A phenylalanine set between a threonine and a proline was the most distinctive residue of the site, the only aromatic side chain on a surface rich in loops and prolines. The target was a Uma2 family endonuclease from Cyanobacteriota, and its partner was a helical minibinder of 88 residues. All structures and binding outcomes here were predicted, and none was measured.

Target sequence: MTFTQKLTFADYLALEDSRQEEKLELINGELIALPPEAWLNNDIAMFVFLQLVAIGVPFQRVKVNSCELQTPVLEVGDAANRYPDLVVVEPVHRAHPSQRMTITLEMPPPLWVMEVVSPGKTNRDRDYIRKRAQYAAVGIPEYVIVDPEEQAVLVLRLEQGEYIEAGRYTGERPLQSPTFPALNLTAAQVLSAGQDG

Starting design, the first lead: SLYFPAYARIRRVHEVIFADPELAKEYKKLVREKQKANQGDEEAKKKAKKLWKELIEKVRKKMKELGYTDKEKTEKAIAEVFGRFKIK

Folding the sequences together gives this model.
């Protein structure tokens, strides 16, 4: 009986089980478990984490596959929350570090979000279309899409509530992050981060 | 600095809003009305439009009171902060 009722995001946050280790997305009022992380996606995210820390971003503000972000539902089937592969947060988001690591829509947006695209049209459409629209509506100044299948890194800059392409990078082209101009990386370096060695 | 300079002023606008209890309250109300408007609520759409315009003006005034005299840079930052609430 309880599993047939549509949950709001507030209902979800009130559930004792919402603090379990399992990542859950709220979709059409139902909690859906996320699939396990791929090695490649985590390796790329961890590599970028290290590069951000190397240029002086405090490590406490760079979260890999762990920070829950409330997102507006703009179309049927949109999740009401996401767990971006990497999130750069602001001091206000961690003012109470013992509390649940969730950024809500009533908070300022996070500074920066990166997603690593998993294979397949559904995963690509989620990152390039649905998350792009949702993250713009959150107000995140920069959204970076790392696409192993296309061997490209897309940098999107927020402009009046919508993302415009700041640049698309392949091969040895240096990435240009408007938020982190000190970031000294090529697309090839990011895309090859999963290679051991 | 580590950050793009335009973002620094955007971050400061958010800080000004959330340091003022009344501005923070209005910001959160605007978030809720925009969420309802996204779901097709026409009454909420009208309320969000009104709150959006009113809150921009209050924040502009507050920034001026706090000594932010570079009007072009400050207006650009305010526009970026409030762009997420634009009603089409």
């Amino acid at each position: 009986m309880t599993f047939t009722q549509k949950l709001t995001f507030a209902d979800y946050l009130a559930l004792e089980d919402s603090r379990q280790e399992e990542k859950l997305e709220l979709i059409n009022g139902e909690l859906i478990a996320l699939p396990p992380e791929a090695w490649l996606n985590n390796d790329i995210a961890m590599f970028v984490f290290l590069q951000l820390v190397a240029i002086g971003v405090p490590f406490q503000r760079v979260k890999v596959n762990s920070c829950e972000l409330q997102t507006p539902v703009l179309e049927v089937g949109d999740a009401a929350n996401r767990y971006p592969d990497l999130v750069v947060v602001e001091p206000v988001h961690r003012a109470h570090p013992s509390q649940r690591m969730t950024i809500t829509l009533e908070m300022p947006p996070p500074l920066w979000v990166m997603e690593v695209v998993s294979p397949g049209k559904t995963n690509r459409d989620r990152d390039y279309i649905r998350k792009r629209a949702q993250y713009a509506a959150v107000g995140i100044p920069e959204y970076v899409i790392v696409d192993p299948e296309e061997q490209a890194v897309l940098v999107l800059r927020l402009e009046q509530g919508e993302y415009i392409e700041a640049g698309r990078y392949t091969g040895e082209r240096p990435l240009q992050s408007p938020t982190f101009p000190a970031l000294n990386l090529t697309a090839a370096q990011v895309l090859s981060a999963g290679q051991d060695g | 600095s580590l950050y793009f300079p335009a973002y620094a002023r955007i971050r400061r606008v958010h800080e000004v809003i959330f340091a003022d209890p009344e501005l923070a309250k209005e910001y959160k109300k605007l978030v809720r009305e925009k969420q309802k408007a996204n779901q097709g609520d026409e009454e909420a759409k009208k309320k969000a439009k009104k709150l959006w315009k009113e809150l921009i003006e209050k924040v502009r005034k507050k920034m001026k009171e706090l000594g932010y005299t570079d009007k072009e840079k400050t207006e650009k930052a305010i526009a970026e902060v409030f762009g997420r609430f634009k009603i089409k």

## Round 1: F4W+R84L

The binder's Phe4, in its opening loop, made a backbone hydrogen bond with target Thr179. Its Arg84, on helix 4, bonded to the backbone of target Val138 and lay against that residue and Gly139. With F4W+R84L, predicted affinity sank far below that of the start, which remained the current lead. The variant could not be placed reliably on the target, and neither swap could be blamed alone.

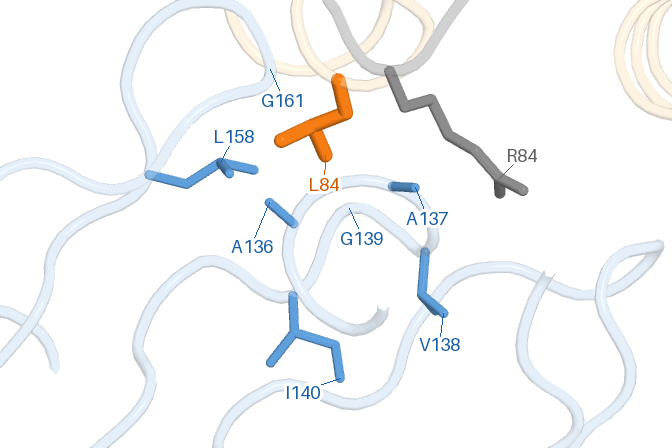
R84L laid onto the earlier pose, with the old side chain gray, the new one orange and target residues, including Val138 and Gly139, blue. Each close-up shows one of several predicted models, with close polar atoms joined by dashes; a bond that most other predictions lack is treated as absent in the text.

## Round 2: E80F

Glu80, on the binder's helix 4, sat near another negative charge, target Glu159. The E80F variant was a keeper, predicted to bind far better, and became the current lead. Phe80 rested on target Pro141 and Leu158. The swap probably both relieved a repulsion and covered a hydrophobic patch.

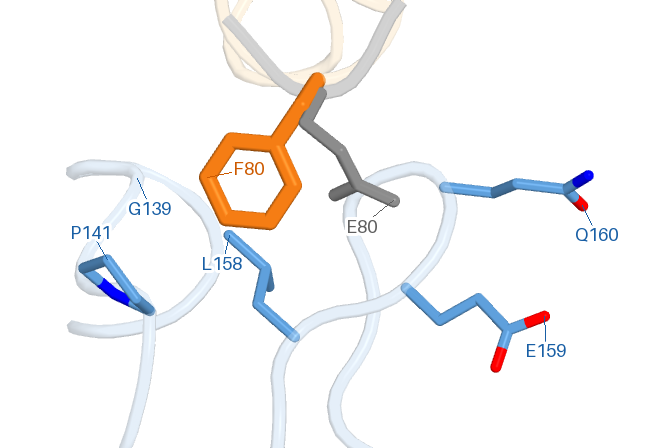
E80F beside target Pro141, Leu158 and Glu159.

## Round 3: R84V

In the current lead, Arg84 hydrogen-bonded to the backbones of target Leu105 and Val138. Introducing R84V brought a large decline in predicted binding, and the swap was dropped. Val84 touched only target Ala137. Arginine can reach across a gap and donate hydrogen bonds to backbone carbonyls, whereas valine is short and nonpolar, which likely explained the loss.

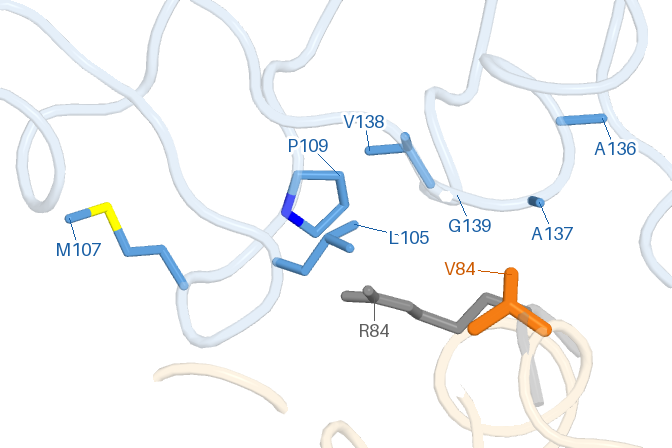
R84V with target Leu105, Ala137 and Val138.

## Round 4: Y27E+R84E

The binder's Tyr27, on helix 2, only grazed target Glu106 and Met107, while its Arg84 held the two backbone bonds. The Y27E+R84E variant was expected to bind far more weakly than the current lead and was set aside. No dependable bound arrangement emerged. Glutamate cannot donate arginine's hydrogen bonds, a plausible cause given round 3, though an acid near target Glu106 may also have hurt.

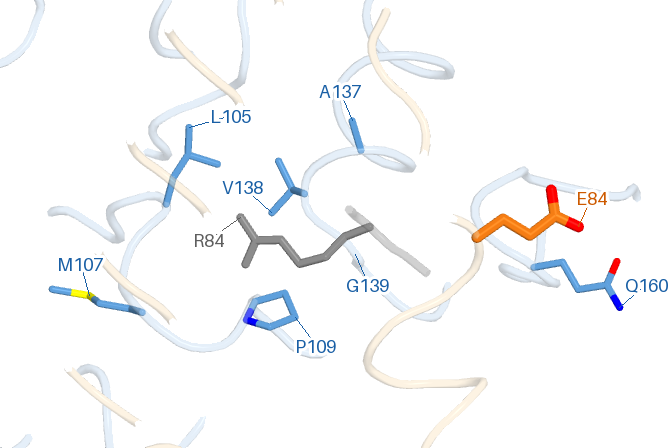
R84E laid onto the earlier pose, near target Leu105 and Val138.

## Round 5: F4V+F80N

The binder's Phe4 brushed target Thr179, and its Phe80 covered target Pro141 and Leu158. Given F4V+F80N, modelled binding dropped, so the current lead stood. Val4 met target Pro181, but Asn80 kept only a faint contact with target Leu158. Uncovering the hydrophobic patch was the likelier cause, although the swaps were not tested separately.

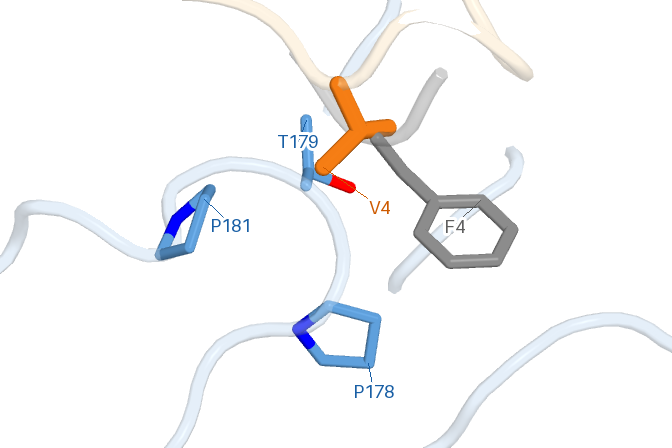
F4V beside target Pro178, Thr179 and Pro181.

## Round 6: F18H+Q39F

Phe18, on the binder's helix 1, leaned on target Pro108, and Gln39, on its helix 2, bonded to the backbone of target Val73. The computed affinity of F18H+Q39F fell below that of the current lead, and neither swap was kept. His18 still met target Pro108, while Phe39 touched target Val73 without the hydrogen bond. Either that missing bond or a more polar ring against the proline could have been responsible.

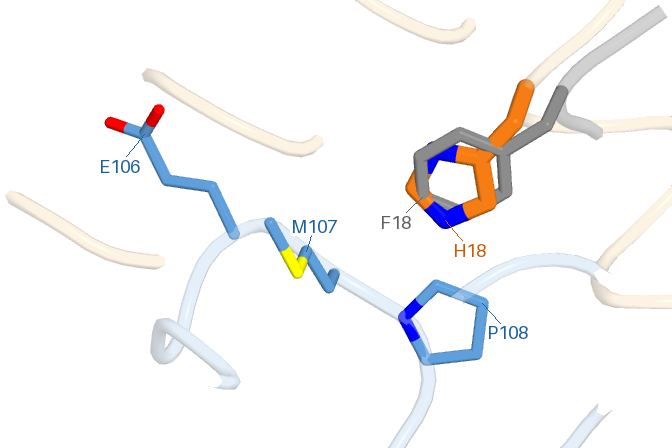
F18H near target Met107 and Pro108.

## Round 7: H14I

His14, on the binder's helix 1, lay across target Pro108 and Pro109. The H14I variant was one to drop, with far worse predicted binding. Ile14 reached only the first proline, although binder Phe4 settled closer to target Thr179. A flat ring may span consecutive prolines better than a branched side chain does.

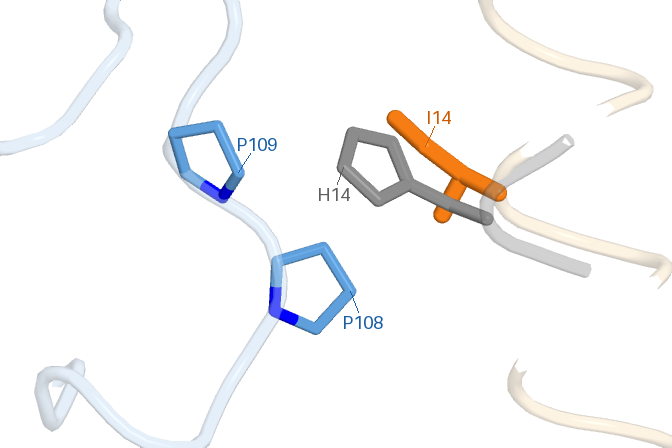
H14I beside target Pro108 and Pro109.

## Round 8: F80E+F82L

On the binder's helix 4, Phe80 sat on target Pro141 and Leu158, while Phe82 had no consistent partner on the target. Introducing F80E+F82L produced a steep decline in computed binding, and the current lead stayed. Glu80 again lay by target Glu159, and new hydrogen bonds, including one from Glu80 to the backbone of target Gln160, did not compensate. Reversing round 2 was probably enough to explain this, leaving the effect of F82L unknown.

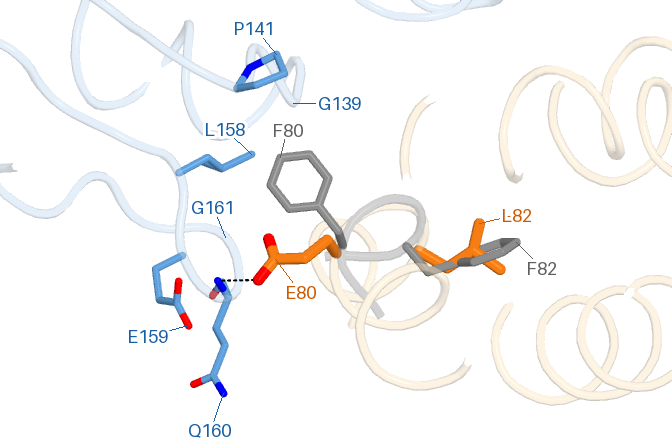
F80E+F82L with target Pro141, Leu158, Glu159 and Gln160.

## Round 9: F4S

The binder's Phe4 made only glancing contact with target Thr179. The F4S variant was expected to bind more tightly, and it became the current lead. Ser4 hydrogen-bonded to the backbones of target Pro178 and Thr179 and touched Pro181. Binder Leu2, Tyr3 and Tyr7 all gained contacts on the same target loop, while binder Gln35 and Gln39 lost contacts elsewhere. A small residue probably let the two loops draw together.

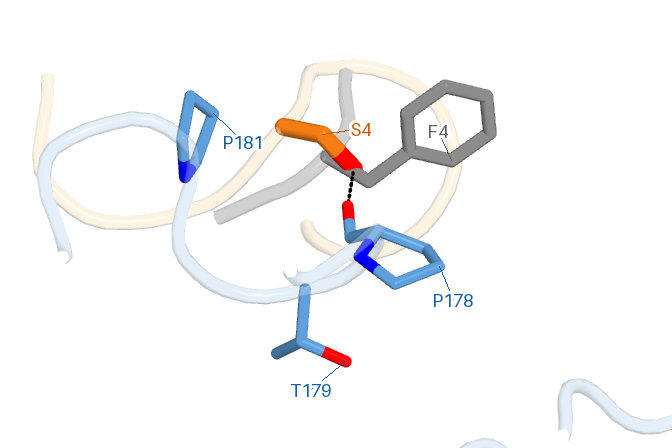
F4S with target Pro178, Thr179 and Pro181.

## Round 10: Y7I+V31A

Tyr7, on the binder's helix 1, touched target Pro141, Pro178 and Thr179, and Val31, on its helix 2, touched target Leu105 and Glu106. Given Y7I+V31A, predicted binding rose, and both swaps entered the current lead. Ile7 nestled among target Leu111, Pro141 and Thr179, and Ala31 kept only target Glu106. Binder Gln35 regained target Leu105, while binder Arg84 lost its bond to that residue and picked up target Pro109. Isoleucine may have fitted the nonpolar surface better, or alanine may have let helix 2 settle closer, but neither swap could be credited alone.

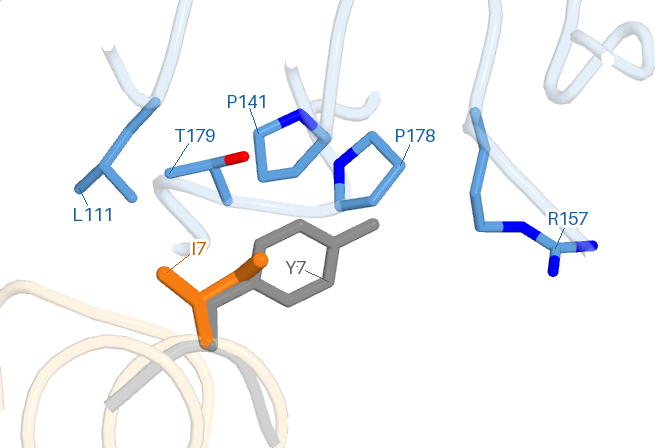
Y7I among target Leu111, Pro141 and Thr179.

## Round 11: E65D

Glu65, on the binder's helix 3, made no lasting contact with the target. The predicted affinity of E65D stayed about level with the current lead, which was retained. Asp65 found no partner either, so shortening the side chain presumably left the interface undisturbed.

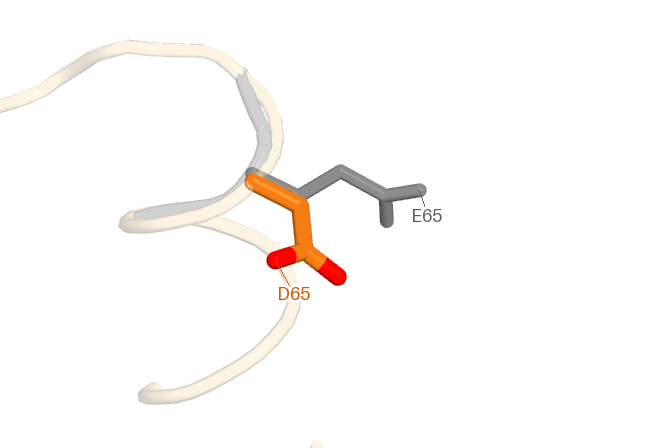
E65D, with no target residue close enough to be drawn.

## Round 12: L2Y+S4A

In the binder's opening loop, Leu2 lay against target Ile55, Gly56, Val57 and Phe180, and Ser4 bonded to target Pro178 and Thr179. The L2Y+S4A variant offered no clear gain or loss in modelled binding and was not adopted. Tyr2 exchanged target Ile55 for Pro58 and bonded to target Arg61, while binder Tyr3 moved its hydrogen bond from that arginine to target Glu90. Ala4 kept the backbone bond to target Thr179 but lost the bond to Pro178. Small size may have mattered more than the hydroxyl at position 4, unless the two swaps offset each other.

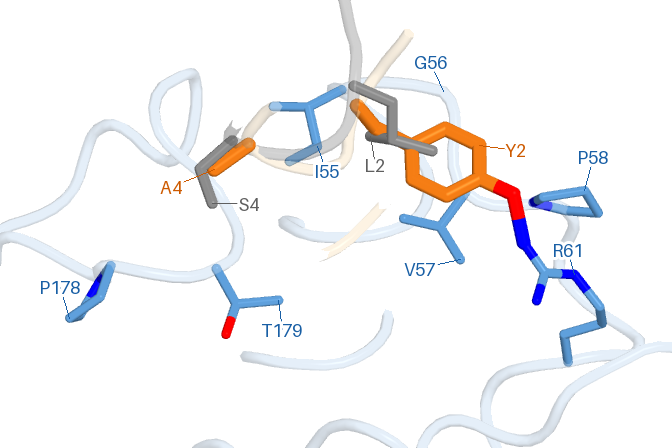
L2Y+S4A near target Val57, Pro58, Arg61, Pro178 and Thr179.

## Round 13: L2V+R32V

The binder's Leu2 covered the patch around target Val57, and its Arg32, on helix 2, formed a salt bridge with target Glu106. Introducing L2V+R32V gave no real shift in predicted binding, so the current lead held. Val2 lost only target Ile55, and Val32 still touched target Glu106 without the charge pairing. The salt bridge apparently added little, as is common where water competes for the charges.

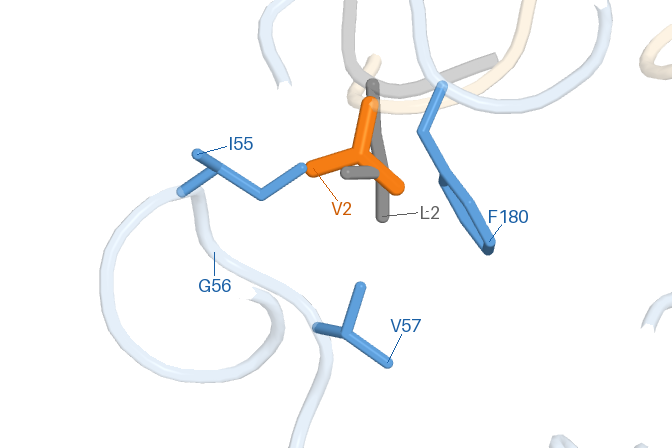
L2V with target Ile55, Gly56, Val57 and Phe180.

## Round 14: R32K

The binder's Arg32 both lay against target Glu106 and paired with its charge. The R32K variant was expected to bind about as tightly as the current lead, and arginine stayed. Lys32 kept the contact but not the salt bridge, supporting the inference that this bridge was dispensable.

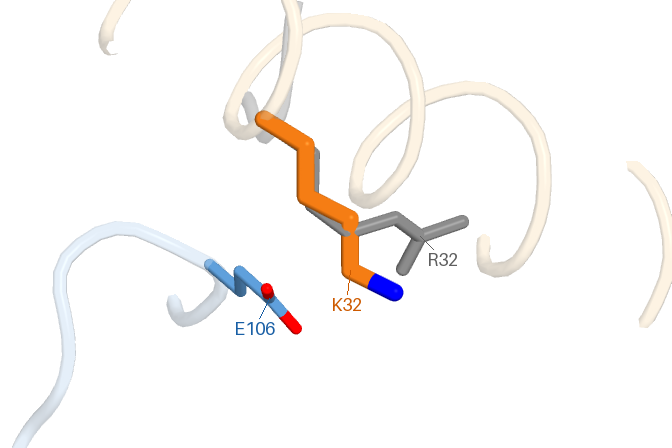
R32K beside target Glu106.

## Round 15: R11K

Arg11, on the binder's helix 1, formed a salt bridge with target Glu90, touched target Leu111 and sat near the like charge of target Arg61. Given R11K, computed binding stayed about level, and the swap was not carried forward. Lys11 preserved the bridge, the leucine contact and the nearby like charge, so either long, positive side chain seemed to serve.

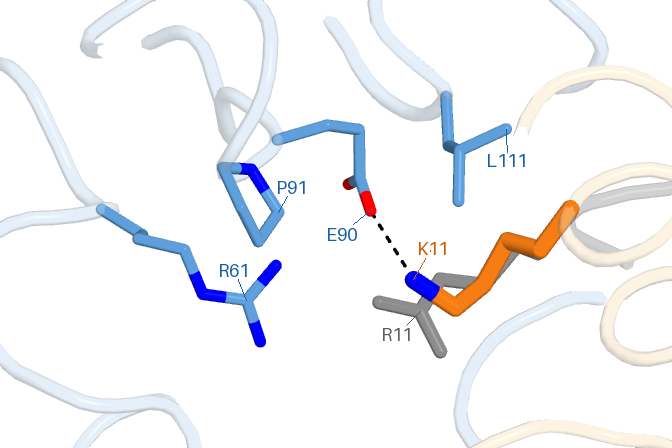
R11K among target Arg61, Glu90 and Leu111.

## Round 16: L2W

The binder's Leu2 spanned target Ile55, Gly56, Val57 and Phe180. The modelled affinity of L2W remained close to that of the current lead, which kept its place. Trp2 traded target Ile55 for Pro58, and binder Tyr3 gained contacts with target Glu90 and Thr179. Together with the tyrosine and valine variants, this suggested a patch open enough to accept side chains of very different sizes.

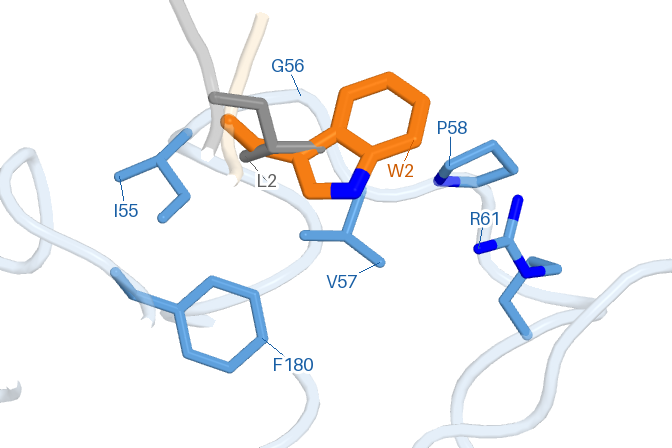
L2W near target Gly56, Val57, Pro58 and Phe180.

## The overall best design

The best of the series carried F4S+Y7I+V31A+E80F. It was predicted to bind far better than the start, and its interface was modelled with confidence.

Final sequence: SLYSPAIARIRRVHEVIFADPELAKEYKKLAREKQKANQGDEEAKKKAKKLWKELIEKVRKKMKELGYTDKEKTEKAIAFVFGRFKIK

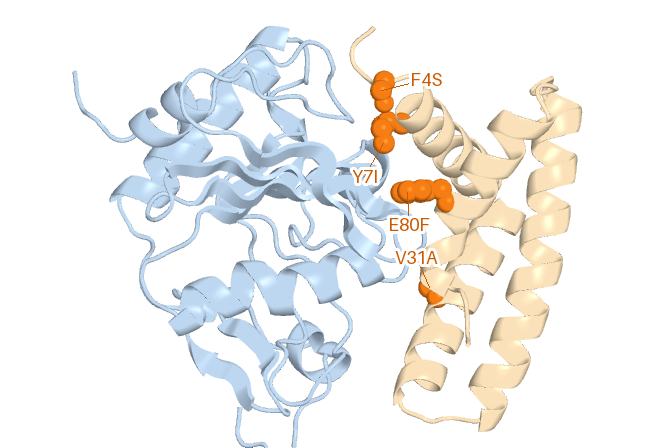
The whole final complex, with the target pale blue, the binder pale orange and the side chains changed by F4S+Y7I+V31A+E80F as orange spheres.

## What this target wants

The predictions depended most on three binder positions. They favored phenylalanine at 80, covering target Pro141 and Leu158; arginine at 84, reaching the target backbone at Val138 and, in the final design, Met107; and histidine at 14, across target Pro108 and Pro109. They also favored a small residue at 4, beside target Thr179. Isoleucine at 7 with alanine at 31 was supported only as a pair, as was keeping binder Phe18 and Gln39.

Other binder positions were more forgiving. Position 2 accepted aliphatic or aromatic side chains, 11 accepted arginine or lysine opposite target Glu90, and 32 did not need its salt bridge. The predictions argued against an acid at 80 beside target Glu159, a branched replacement such as isoleucine at 14, and a side chain at 84 that could not donate hydrogen bonds to the target's backbone.